Biochemist: We start from a 94-residue minibinder against a YrhA family protein from Legionella.

Target: MMSIEILIDKINDELKEYETSGIPSPTDDEELVKFKKEIKEKFNYTIPLAFEKLLSYSNGVMFNGLIIWPTQKYWLFQESFAEANSNLRETFNEDYFYFGNRDEELYIYNPNTDIYQGIEYIGETAWVEFDDPEAMFEFMLNRSLEE

Starting binder: EESIEEEIIDRLERHREKFFDFFLNNYRFFRRRGLSDEEAQREAIILVLQRLFSRRIVRRLLRSEEDRELFINILRYYFLGYFDDRDFRRRFRR

How does it sit?

Structural biologist: The binder's first helix runs along target D103, M62 and Q78. Its second sets R51 against target L15, M62 and L76, while its third reaches target E14, Y18 and E147. Every structure and change in binding here is predicted, not measured.

Biochemist: Binder Q50, in helix 2, rests on target Y18 and hydrogen-bonds to T20. Does Q50P reduce the binder's hold?

Structural biologist: No, the predicted hold becomes firmer, and we keep the swap. Proline lies against target L15 and Y18, with a main-chain hydrogen bond to N64. Its compact ring probably suits this hydrophobic patch better than a flexible amide.

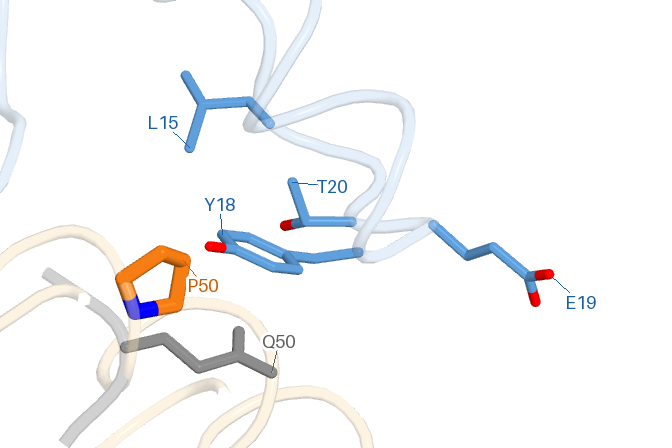
Q50P beside target L15, Y18, E19 and T20, with the old side chain gray, the new one orange and target residues blue. In every panel, a dashed line is a polar contact in that particular model; the discussion ignores those that don't recur across predictions.

Biochemist: Binder V58, in helix 3, also touches target Y18. Does V58I strengthen binding?

Structural biologist: No, predicted binding is far weaker than for the best design so far, and the mutant has no reliable placement on the target. Space may be tight, but there are no contacts to confirm that.

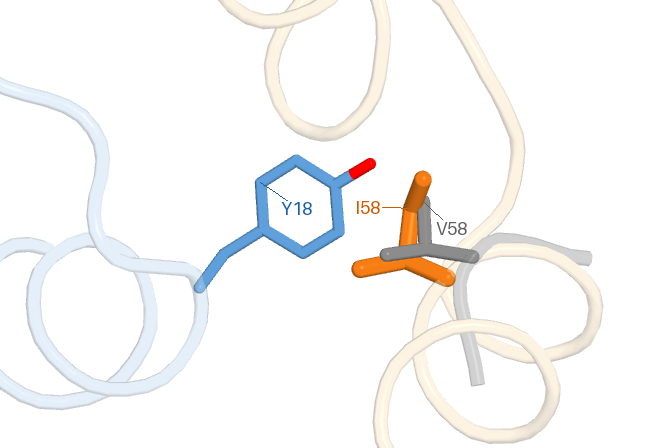
V58I beside target Y18.

Biochemist: Binder L52 grazes target G65, and binder L62 leans on target Y18. How does L52S/L62Y look?

Structural biologist: Promising: modelled binding improves, so both stay. Serine still only brushes target G65, tyrosine meets Y18, and binder R51 gains a salt bridge to target E19. Pairing aromatic rings could help, though neither swap can be credited alone.

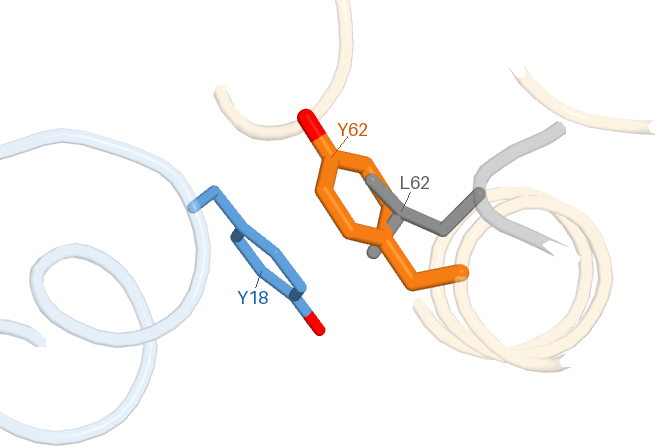
L62Y beside target Y18.

Biochemist: Binder R51 now contacts target L15, G22 and M62 as well as E19, with S52 on the fringe. In what direction, if any, would R51Y/S52F move binding?

Structural biologist: Sharply downward, in the prediction. Tyrosine makes hydrogen bonds along target T20 to G22 and reaches W75 and L76, while phenylalanine hardly engages. Losing arginine's charge may matter, but so may the bulk at 52.

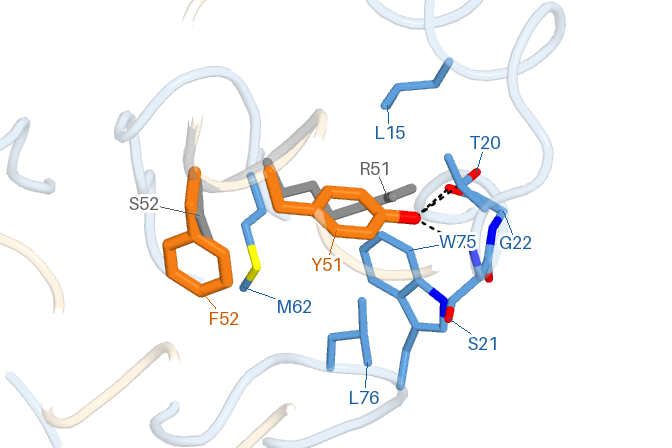
R51Y/S52F near target L15, T20, S21, G22, M62, W75 and L76.

Biochemist: Binder R51 also hydrogen-bonds to the backbone of target G22. Does R51L alone loosen the hold?

Structural biologist: Yes, the predicted hold is greatly reduced, and no dependable bound arrangement emerges. Leucine is hydrophobic but presumably cannot replace arginine's reach and polar tip.

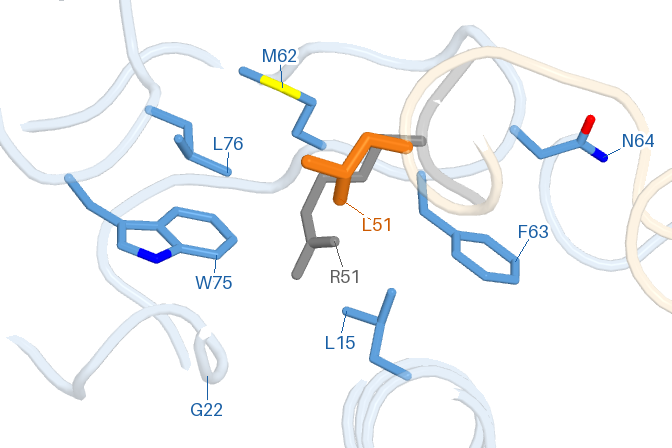
R51L near target L15, G22, M62, F63, N64, W75 and L76.

Biochemist: Binder L47 lies against target E19 and W75, and binder Y62 against target Y18. Does L47A/Y62K strengthen binding?

Structural biologist: No, computed binding gets much weaker. Lysine keeps the contact with target Y18 and adds a salt bridge to E17, but alanine scarcely reaches the target, and binder R51 loses its bridge to target E19. Lost packing at either position could be responsible.

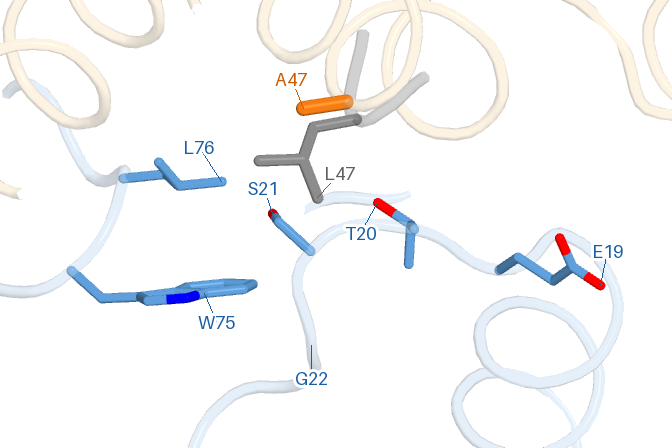
L47A near target E19, T20, S21, G22, W75 and L76.

Biochemist: Binder F29, in helix 1, sits on target W75. How does F29H look?

Structural biologist: Good: predicted binding improves, and this becomes the best design so far. Histidine stays on target W75, while binder R51 trades its salt bridge for hydrogen bonds to target T20 and the S21 backbone. A smaller, more polar ring may let the neighborhood settle differently.

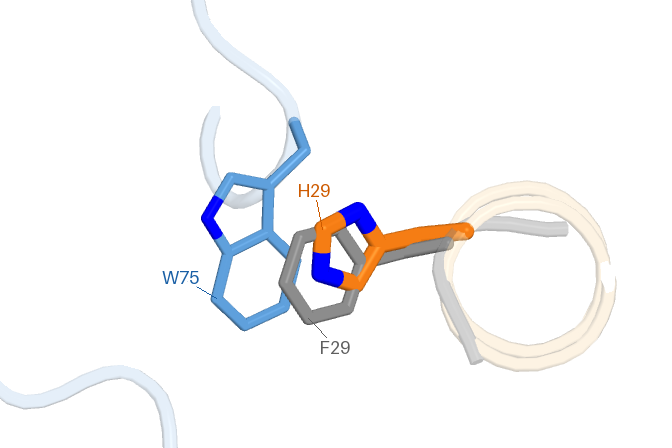
F29H beside target W75.

Biochemist: Binder N25, in the same helix, touches target Q78. Which way would N25L move binding?

Structural biologist: Downward, as modelled. Leucine spreads across target W75 through Q78, but the main-chain hydrogen bond from binder D21 to target Q78 disappears. The added packing may not repay that disturbance.

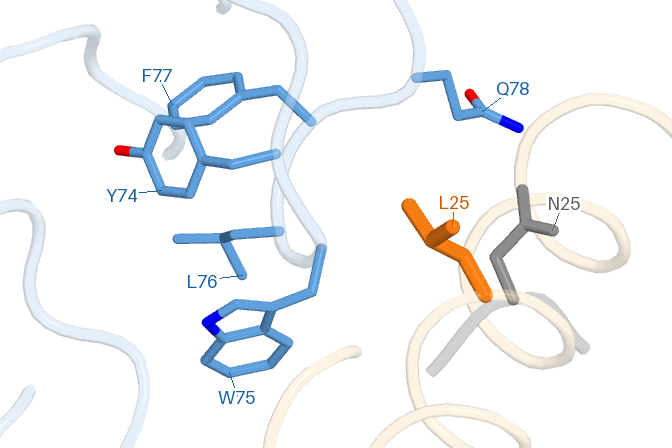
N25L beside target Y74, W75, L76, F77 and Q78.

Biochemist: Binder K18 now only skims target I67 and N101. Does K18F reduce the hold?

Structural biologist: Yes, the expected hold is reduced. The ring settles on target I67 and Q78, but binder H15 leaves target D103, and binder D21 loses its bond to target Q78. Bulk here may displace helix 1.

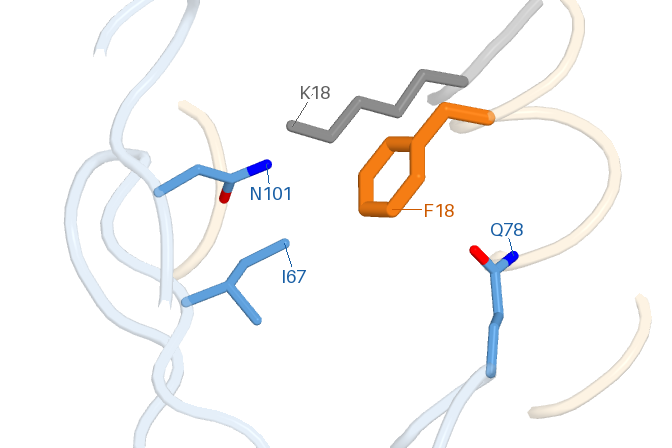
K18F near target I67, Q78 and N101.

Biochemist: Binder N26 touches target W75, and binder L47 now touches target W75 and L76. Does N26A/L47E strengthen binding?

Structural biologist: Yes, it strengthens predicted binding, and both swaps carry forward. Alanine keeps the contact with target W75. Glutamate lies along target T20, S21 and W75, hydrogen-bonding to both the side chain and backbone of S21. That loop plausibly welcomes a hydrogen-bond acceptor, though the alanine may contribute too.

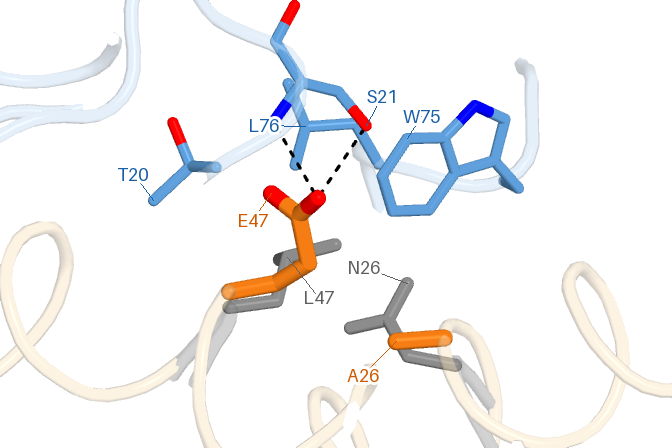
N26A/L47E near target T20, S21, W75 and L76.

Biochemist: Binder N25 now makes only glancing contact around target Q78. Binder R55, in helix 3, lies on target F63 and L145 and forms salt bridges with E14 and E147. How does N25G/R55W look?

Structural biologist: Poor; computed binding deteriorates badly. Tryptophan keeps some packing and a hydrogen bond to the target L145 backbone, but cannot pair with the glutamates. That is a likely cost, although glycine, which contributes little contact, could also destabilize helix 1.

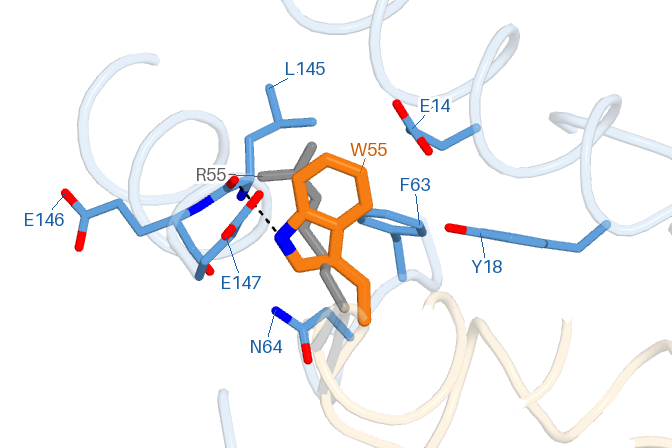
R55W near target E14, Y18, F63, N64, L145, E146 and E147.

Biochemist: With binder N25 still marginal, R51 rests on target L15, M62 and L76 and bonds to the backbones of G22 and M62. In what direction would N25L/R51L move binding?

Structural biologist: Steeply downward, by prediction. Binder L25 touches target L76 and Q78. Binder L51 keeps target M62 and its main-chain bonds, but loses arginine's other contacts. Given the earlier R51L mutant, I suspect position 51.

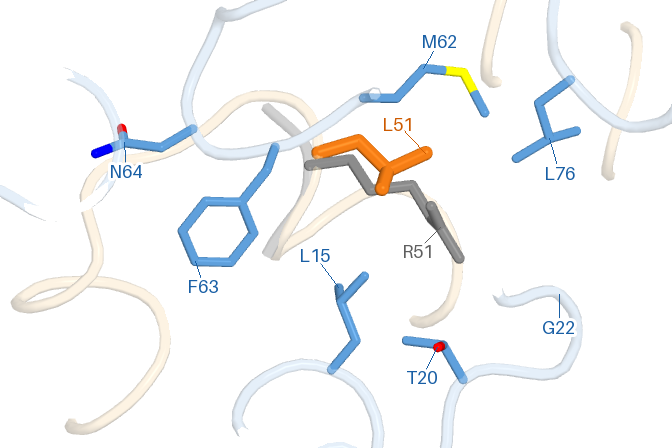
R51L near target L15, T20, G22, M62, F63, N64 and L76.

Biochemist: Take N25L alone in the best design so far, where the asparagine just brushes target W75, F77 and Q78. Does it reduce the hold?

Structural biologist: No, the predicted hold is essentially unaffected, so asparagine stays. Leucine contacts target L76, F77 and Q78, this time without costing the binder D21 bond, which may explain the milder result. It also points to R51L as the problem in the double mutant.

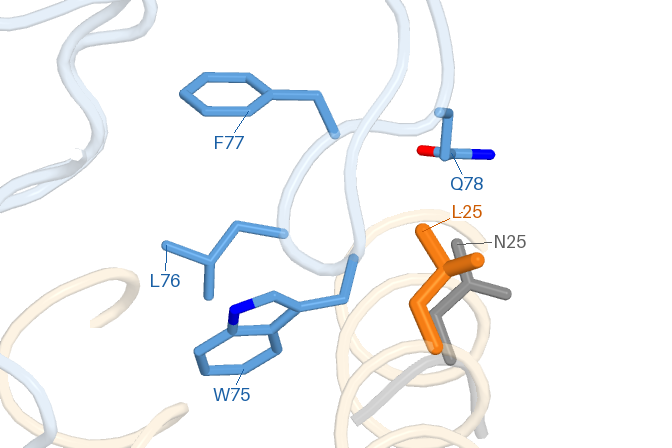
N25L beside target W75, L76, F77 and Q78.

Biochemist: Binder V58 still rests on target Y18. Does V58W strengthen binding?

Structural biologist: No, modelled binding gets weaker. Tryptophan reaches target E14, Y18 and F63, but binder P50 comes off target Y18 and binder R55 off target F63. It seems to crowd its neighbors, though the contacts do not explain why isoleucine fares worse still.

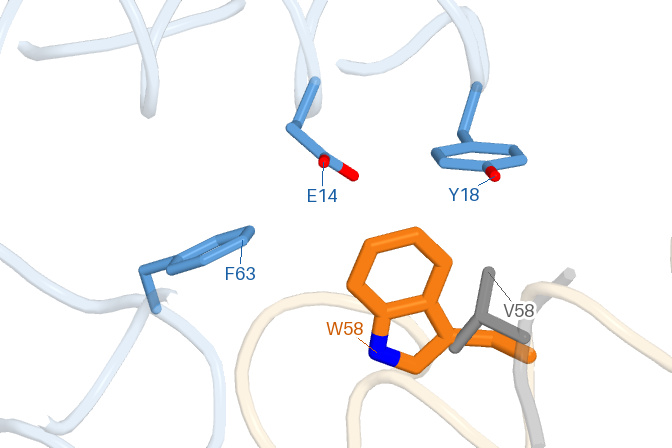
V58W beside target E14, Y18 and F63.

Biochemist: Binder D21 has that main-chain bond to target Q78, and binder R59 has a salt bridge to target E147. How does D21E/R59K look?

Structural biologist: Unremarkable, with predicted binding about the same, so neither is adopted. Lysine preserves the salt bridge, while the glutamate only grazes target Q78. Either positive side chain may serve at 59.

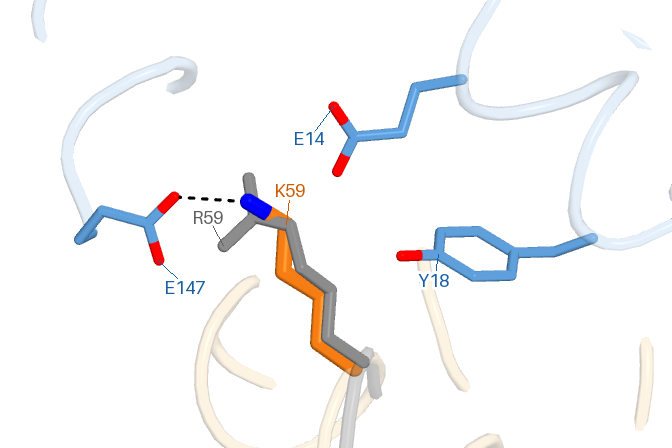
R59K near target E14, Y18 and E147.

Biochemist: Which design comes out best overall?

Structural biologist: The one carrying N26A/F29H/L47E/Q50P/L52S/L62Y. Its predicted binding is far better than the starting design's, and its interface is modelled with confidence.

Final binder: EESIEEEIIDRLERHREKFFDFFLNAYRHFRRRGLSDEEAQREAIIEVLPRSFSRRIVRRLYRSEEDRELFINILRYYFLGYFDDRDFRRRFRR

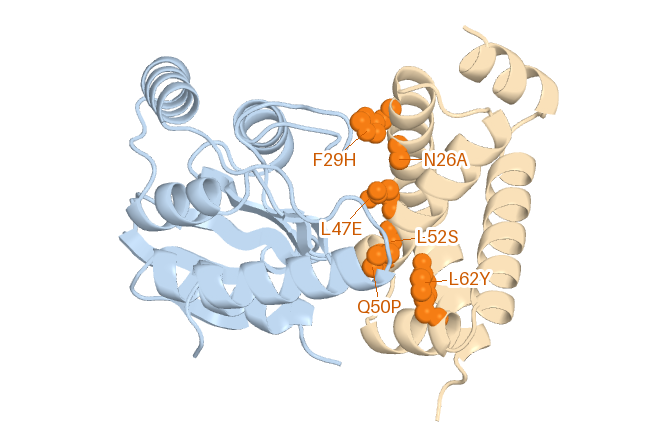
The whole final complex, with the target pale blue, the binder pale orange and side chains that differ from the start as orange spheres.

Biochemist: So what does this target want from a binder?

Structural biologist: The predictions favor arginine at binder 51, combining packing on target L15, M62 and L76 with hydrogen bonds to the target backbone. Around target Y18, they favor compact proline at binder 50 and valine at 58. Target W75 suits histidine at binder 29. Positive side chains at binder 55 and 59 meet target E14 and E147, and binder R11, R14 and R68 pair with other acidic residues.

Glutamate at binder 47, bonding to target S21, belongs to the favored design, as do alanine at 26, serine at 52 and tyrosine at 62, but each arrives with a partner swap, so its own share is uncertain.

The predictions argue against replacing binder R51, enlarging V58 or putting a bulky ring at 18, and more tentatively against giving up the charge at 55. Leucine at 25 brings no computed gain: extra hydrophobic contact seems to offer little, especially when it displaces contacts already there.